# Mutating a nanobody against an archaeal HTH bat-type domain-containing protein

Target, an archaeal HTH bat-type domain-containing protein (possibly one domain of it): MREVQLVWDEPTVSNTEFGKIIETTSWFEVIAHLEVTKQGVRQLVKVKLRENMSIEQLNEISFLEIEGPMNPYPLPEPGQEGFIVAWNNHQLTVSAIGFDSIHVIPPYVINDEGIRITVRGLPHGVSGFLKAARVLMPPDHVKVTDLTELKENLADVLTEKQLEIAVLAVNSGYYNQPREISKKELSEITGIPRSTLQEHLAKAEATLVKHAVQSHLSK

Starting nanobody: QVQLVESGGGLVQAGGSLRLSCAASGYTGSPDFMGWFRQAPGKEREGVAAMLLSSDRTLYADSVKGRFTISRDKGKNTVYLQMDSLKPEDTATYYCAAAEDSTSYNDKLQWGQGTQVTVSS

A model of the two together, with the target as the first chain:
């Protein structure tokens, strides 16, 4: 298993289609992947718009489609922070999905410092993604770490859907103290049915609590 | 011994078209990646288009998207680059590149000799 950190500094990003994100927002943080397909990724994004920029200008970016949040949850106004749901079909994003043995790990941020992402997977998948990046948008820095130590992997304990929903809840602030988002708000913003959120969170919570206690007691 | 042979370069007027080809030989299996890079004098080599051969996925640099099309002959380890609506900015030496499937981060791309494309204004 390999972990790779890829860094694109701001000047590099500004020369690409991603530069329009920096022009429109001071903060663009992908906090979860809501749907992953071969054609693109639906993302929950925490954004802060620049004072003179609107969601409409962000939606003009060729590889983004702003799909939410839906009524009654408001879209951010200029200068405001908020959540959006965005479809992203940029070739680099889609190329990461095309390598079945890798994952791009939220959260990751696009801002005035550039783009920094983490990719984790098998050596073959990581190598293929790096080749795609060399064609599309060569990173300024690449740091490769071999994961030679056994690490606890939640994918071995949770179903894929349970893990996706758990990541969404954690990164959106659902488990923060004080709680930063309700299940109702999360459902309205993402379009995920409230019953689906409840089902998967309840199962994930039960599984993880049992796993953690059992691991402790068997020491 | 891996070899890549490019052909199809030349001189063309702006708005014109060229078709490049690259034949790969000497692989023990099929390459996993084949693509095109270009280098103008005094500039770094940059990616143009590529194909990820295991998935048949095509990739295009932003500067050529919509104008260039990469394709392959699956049975012959050959890729083609159809270049339409050529601009003077496309003037460069075009290199074919290929790689085998590997687990190494620092996989060496194998490079062809290059073919010159010159687009006059």

The site is mostly helical. Target Phe99, Leu130, Val135 and Leu136 offer hydrophobic surface, alongside polar His124 and Ser127 and positively charged Lys131 and Arg134. Target strands contribute Arg2 and Val144.

All structures and binding effects here are computed predictions, not laboratory measurements. Each step mutates the parent, the best design so far.

## CDR3 and the flanking CDR2 loop

Step 1 is Asp101Gln+Asp107Arg, both in CDR3. Asp101 hydrogen-bonds to target His124, while Asp107 hydrogen-bonds to target Ser127 and forms a salt bridge with Lys131. Put simply, the pair is predicted to make the nanobody stick far less tightly. No reliable binding pose emerges. An arginine facing the target's lysine could be repelled, though either mutation may be responsible.

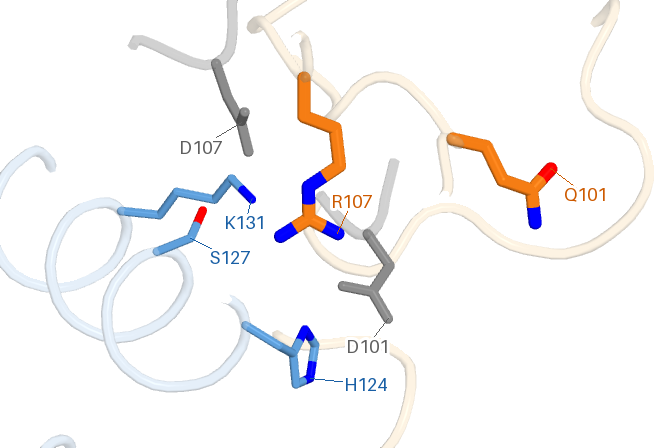
Asp101Gln+Asp107Arg overlaid on the parent's pose, with old side chains gray, new ones orange, and target His124, Ser127 and Lys131 blue. Each close-up shows one of several predicted models, with close polar atoms joined by dashes; some don't hold up in repeat predictions, and the text doesn't count them.

Step 2 is Arg57Lys+Asp107Asn. CDR2's Arg57 grazes target Val94, Ser95 and Gly98, and Asp107 pairs with target Lys131. The predicted consequence is that binding worsens greatly. Again the nanobody cannot be placed with confidence. Both steps remove Asp107's negative charge, which suggests that it matters beside this basic patch.

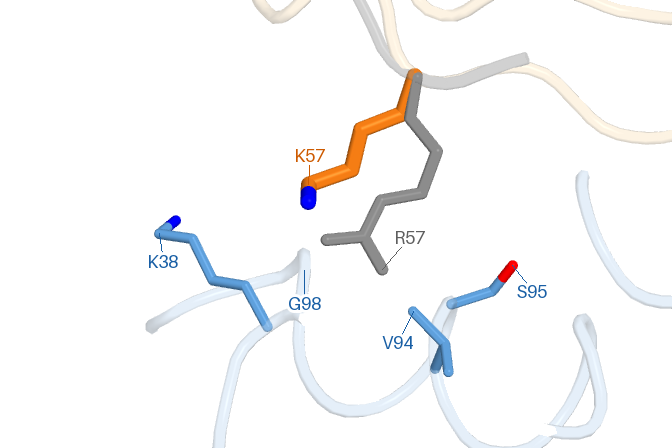
Arg57Lys overlaid on the parent's pose, near target Val94, Ser95 and Gly98.

Step 3 is Tyr105Ile+Asn106Asp, in CDR3. Tyr105 rests against target Leu130 and Val144, and Asn106 has no steady partner. The bottom line is improved predicted binding, so this becomes the parent. Ile105 keeps those contacts and adds target Arg2, while Asp106 stays free. Either altered packing or extra negative charge near a basic surface could explain the gain.

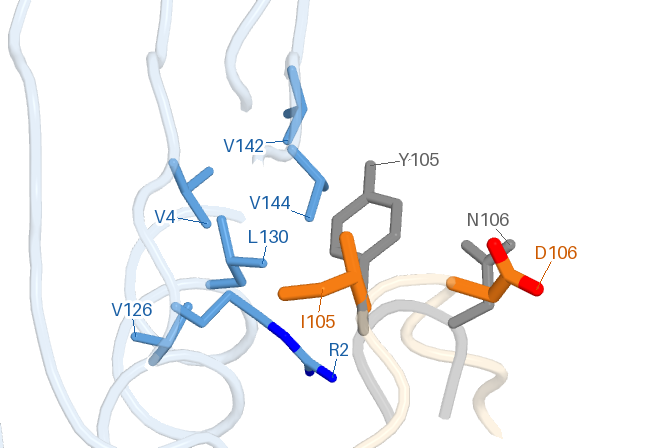
Tyr105Ile+Asn106Asp with target Arg2, Leu130 and Val144.

Step 4 is Arg57Glu+Ile105Val. In this parent, Arg57 hydrogen-bonds to the backbone of target Val94, and Ile105 touches target Arg2, Leu130 and Val144. The computed effect is strongly unfavorable for binding. Glu57 only brushes target Ser95 and Gly98. Val105 loses target Arg2 but gains a backbone hydrogen bond to Arg134, which binder Leu109 no longer touches. Glutamate cannot donate arginine's hydrogen bond, a plausible part of the cost.

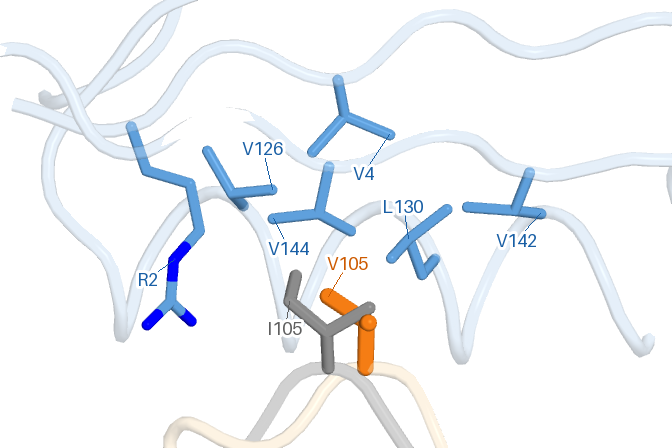
Ile105Val with target Arg2, Leu130 and Val144.

Step 5 is Ala99Val+Ser104Asp, also in CDR3. Ala99 lies against target Lys131, and Ser104 skims target Arg2 and Ser127. In this mutant, modelled binding is sharply diminished. Val99 still meets target Lys131 and Asp104 still skims Ser127, so the contacts do not explain a loss this large.

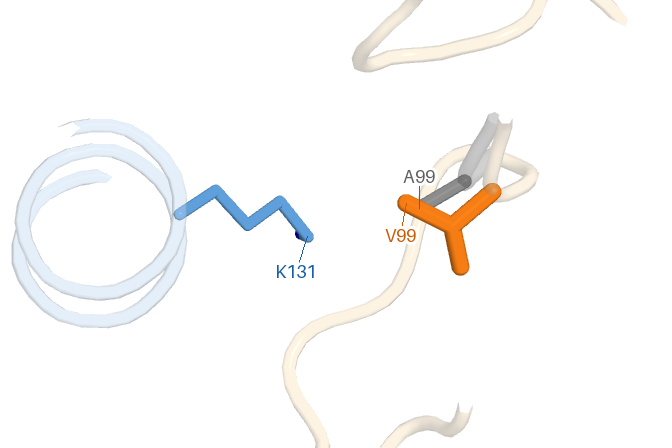
Ala99Val beside target Lys131.

## CDR2 and the surface around target Phe99

Step 6 is Arg57Pro+Thr58Leu. Arg57 bonds to the target's Val94 backbone, and Thr58 lightly touches target Gln91. For this variant, binding is expected to deteriorate. Pro57 merely grazes target Gly98, Leu58 finds no lasting partner, and binder Phe37 loses target Arg134. Proline removes the hydrogen bond and may also distort the loop.

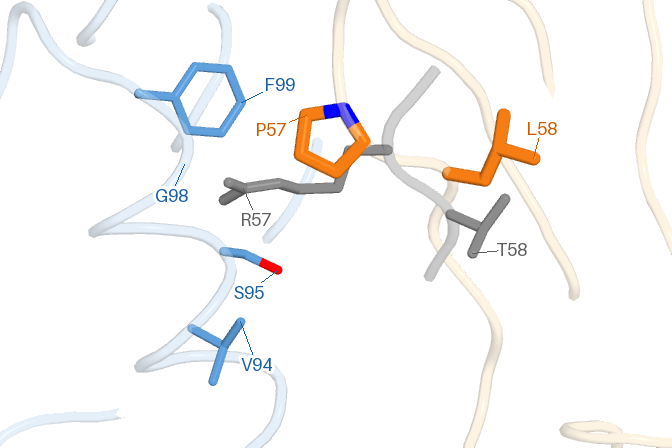
Arg57Pro+Thr58Leu with target Val94, Ser95, Gly98 and Phe99.

Step 7 is Ser55Ala+Arg57Leu. Ser55 makes no steady contact, and Arg57 has its bond to target Val94. Put simply, the modelled nanobody sticks more tightly, and both mutations are carried forward. Ala55 and Leu57 meet target Phe99, Leu57 also touches target Ser95, and binder Leu52 gains target Gly128. Nonpolar packing around the aromatic ring apparently outweighs the lost hydrogen bond, although neither mutation can be credited alone.

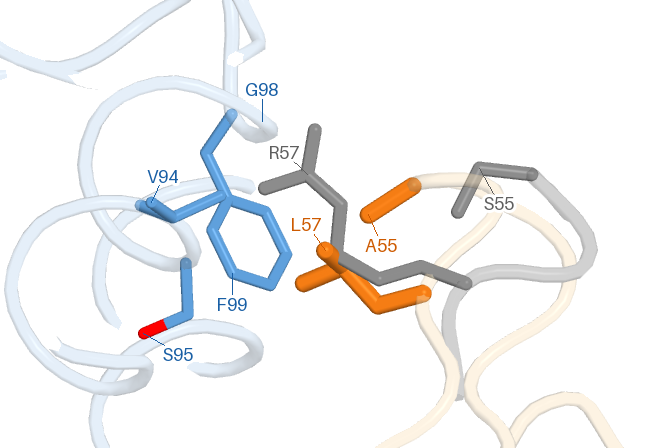
Ser55Ala+Arg57Leu with target Val94, Ser95, Gly98 and Phe99.

Step 8 is Ala55Gly, removing the methyl group that touches target Phe99. As for the consequences, predicted binding roughly holds, and the parent stays. Gly55 makes only faint contact with target Gly98 and Phe99. The methyl therefore seems dispensable, which indirectly points to Leu57 in the previous gain.

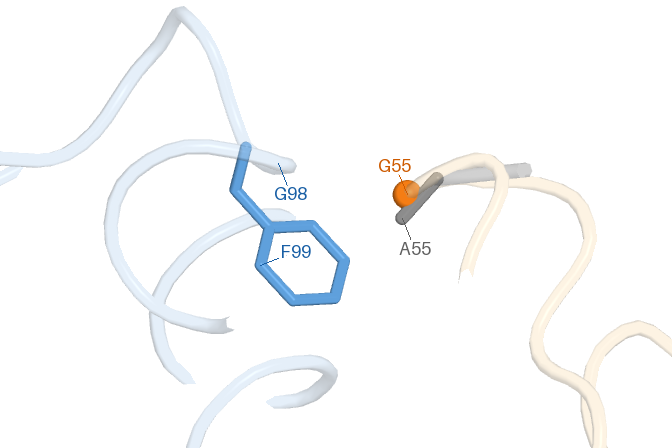
Ala55Gly beside target Gly98 and Phe99.

## Binder position 105 and the target strands

Step 9 is Leu57Asp+Ile105Leu. Leu57 sits against target Ser95 and Phe99, and Ile105 now against target Leu130 and Val144. The bottom line is much poorer predicted binding. Leu105 adds target Val4 and Ser127, but Asp57 only skims target Gly98. Binder Phe37 and Thr103 also lose target Val135 and His124, respectively. As in step 4, a carboxylate at 57 probably suits the nonpolar patch badly.

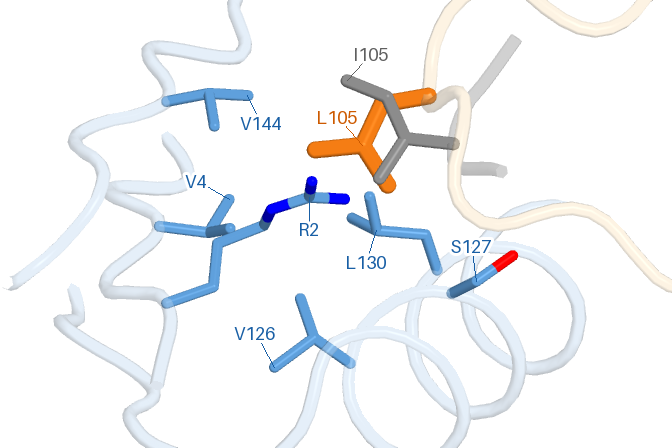
Ile105Leu with target Val4, Ser127, Leu130 and Val144.

Step 10 is Ile105Val alone, shortening the side chain that meets target Leu130 and Val144. The computed effect is about neutral for binding, and Ile105 stays. Val105 keeps both contacts and reaches target Arg2. This tolerance suggests that Glu57 drove the loss in step 4, though the parent there is different.

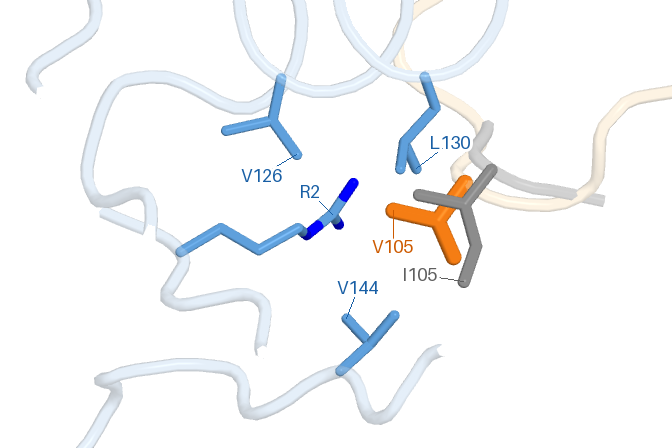
Ile105Val with target Arg2, Val126, Leu130 and Val144.

Step 11 is Ser54Met+Ile105Arg. CDR2's Ser54 brushes target His124, while Ile105 contacts target Leu130 and Val144. In this mutant, predicted binding is roughly preserved, and the parent is kept. Met54 settles against target His124. Arg105 hydrogen-bonds to the target's Val144 backbone and forms a salt bridge with Asp146, but lies near positively charged target Arg2. That repulsion, and a lost backbone bond from binder Ser104 to target Ser127, may cancel the gains.

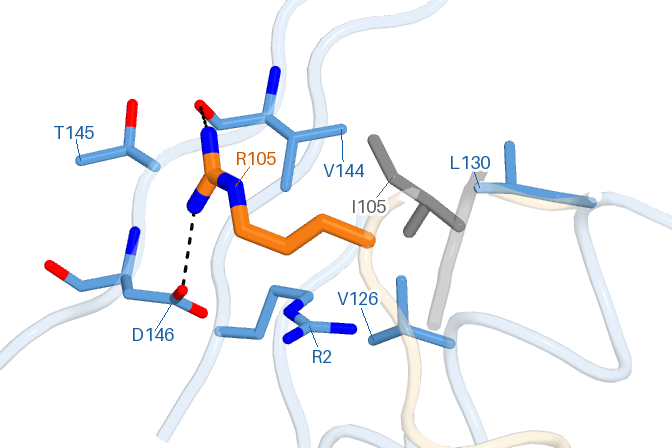
Ile105Arg with target Arg2, Leu130, Val144 and Asp146.

Step 12 is Ile105Tyr, restoring the starting residue where isoleucine touches target Leu130 and Val144. For this variant, binding is expected to improve, and it becomes the parent. Tyr105 hydrogen-bonds to the backbones of target Arg2 and Gly121 and nestles among Leu122, Pro123, Val126 and Val144. Other loop contacts shift: binder Asp106 gains a backbone bond to target Ser127, while binder Ser102 and Thr103 lose their backbone bonds.

A large ring with a polar tip seems to fit here, yet the starting tyrosine lacks these hydrogen bonds. The mutations retained since then may let it sit differently, and step 3's gain may owe more to Asp106 than to isoleucine.

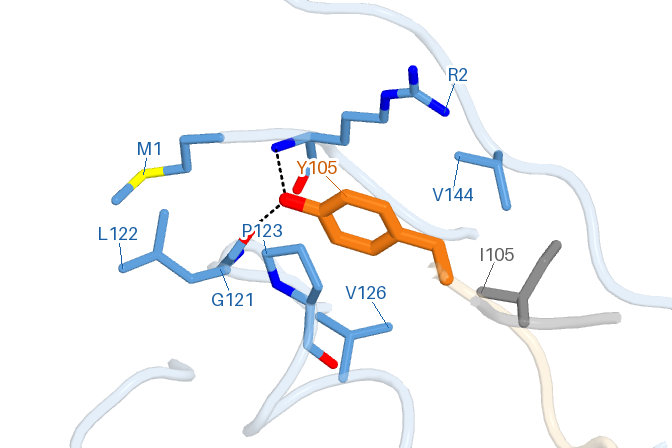
Ile105Tyr with target Arg2, Gly121, Leu122, Pro123, Val126 and Val144.

## The loops along the target helices

Step 13 is Ser102Glu+Ser104Trp. Both serines lightly touch target Pro123 and Ser127, with Ser102 also near His124 and Lys131. Put simply, the pair is predicted to loosen binding. Glu102 remains peripheral and Trp104 reaches target Leu130, but binder Tyr105 loses its hydrogen bonds. The bulky indole may displace its neighbor.

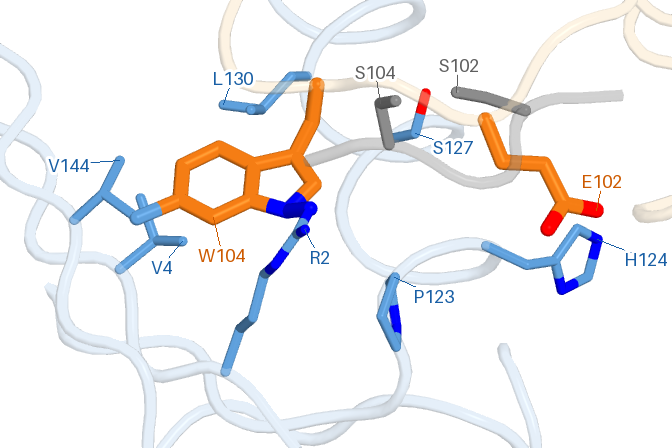
Ser102Glu+Ser104Trp, with the parent overlaid on the new pose, near target Pro123, His124, Ser127 and Leu130.

Step 14 is Leu57Ile+Ser104Asp. Leu57 contacts target Ser95 and Phe99, and Ser104 grazes target Pro123 and Ser127. The modelled consequence is that binding worsens. Ile57 adds target Gly98, and binder residues 102 to 104 gain backbone hydrogen bonds, but Tyr105 again loses its bonds to target Arg2 and Gly121. The tyrosine's arrangement appears worth more than these replacements.

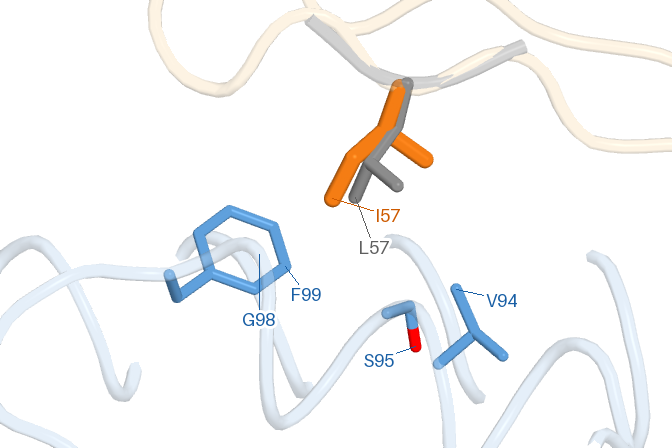
Leu57Ile with target Ser95, Gly98 and Phe99.

Step 15 is Leu57Ile+Asp107Pro. Leu57 touches target Ser95 and Phe99. Asp107 now lies against target Leu130, Lys131 and Arg134, with a salt bridge and a backbone hydrogen bond to Arg134. The bottom line is far poorer predicted binding. Ile57 trades target Ser95 for Gly98, and Pro107 keeps the backbone bond but loses the salt bridge. Binder Tyr105 and Asp106 lose their bonds to target Arg2 and Ser127, respectively. Lost charge and a stiffer loop may outweigh gains elsewhere, including a salt bridge from binder Asp32 to target Lys131.

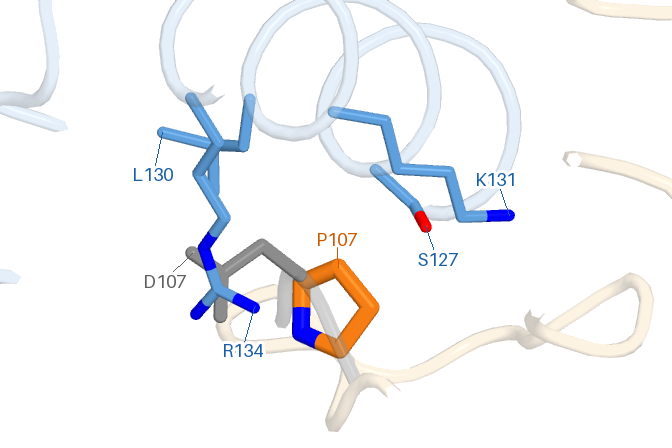
Asp107Pro with target Ser127, Leu130, Lys131 and Arg134.

Step 16 is Asp106Thr+Asp107Pro. Asp106 makes a backbone bond to target Ser127, and Asp107 pairs with target Arg134. The computed effect is unfavorable for binding. Thr106 has no stable contact, while Pro107 touches target Ser127, Leu130 and Lys131 but not Arg134. Removing both acids probably weakens attraction to this basic helix.

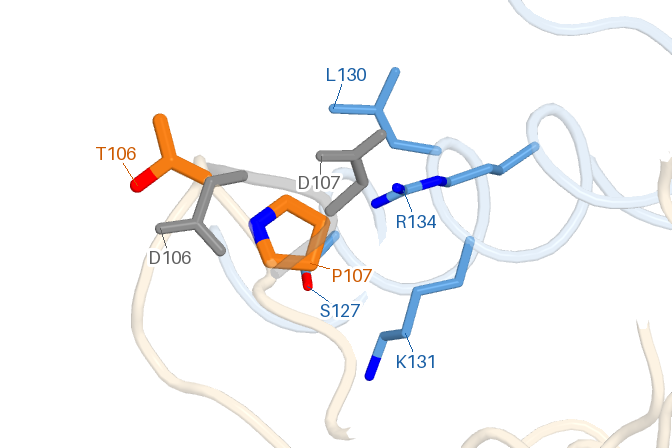
Asp106Thr+Asp107Pro with target Ser127, Leu130, Lys131 and Arg134.

## The whole interface

The best design comes from step 12 and carries Ser55Ala+Arg57Leu+Asn106Asp. It is predicted to bind far better than the start, with a confidently modelled interface.

Final sequence: QVQLVESGGGLVQAGGSLRLSCAASGYTGSPDFMGWFRQAPGKEREGVAAMLLSADLTLYADSVKGRFTISRDKGKNTVYLQMDSLKPEDTATYYCAAAEDSTSYDDKLQWGQGTQVTVSS

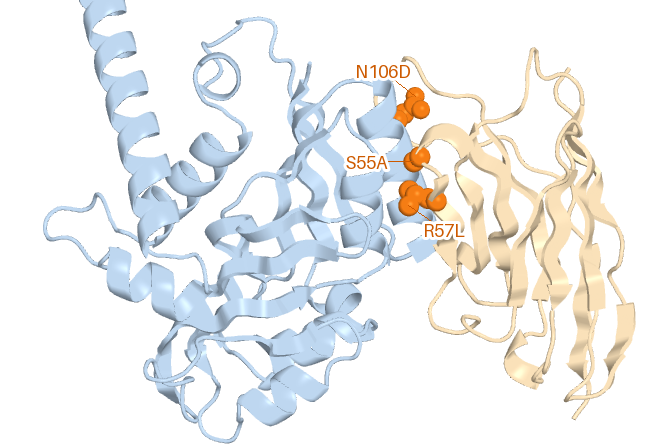
The final complex, with the target pale blue, the binder pale orange, and side chains that differ from the start as orange spheres.

The predictions favor a binder with nonpolar side chains around target Phe99: leucine at 57, supported by Leu52, with either alanine or glycine at 55. In CDR3, they favor tyrosine at 105 when it can reach the backbones of target Arg2 and Gly121, and aspartates at 106 and 107 along the basic helix. Binder Asp101 retains its bond to target His124. Binder Phe33, Phe37, Ala50 and Leu59 cover the patch around target Val135, although no step tests them.

The predictions disfavor variants with an acid or proline at 57, any tested replacement of Asp107, or aspartate or tryptophan at 104. These warnings all come from paired mutations, so individual blame is uncertain. New contacts that come at the expense of Tyr105's hydrogen bonds are also a poor trade in the modelled complexes.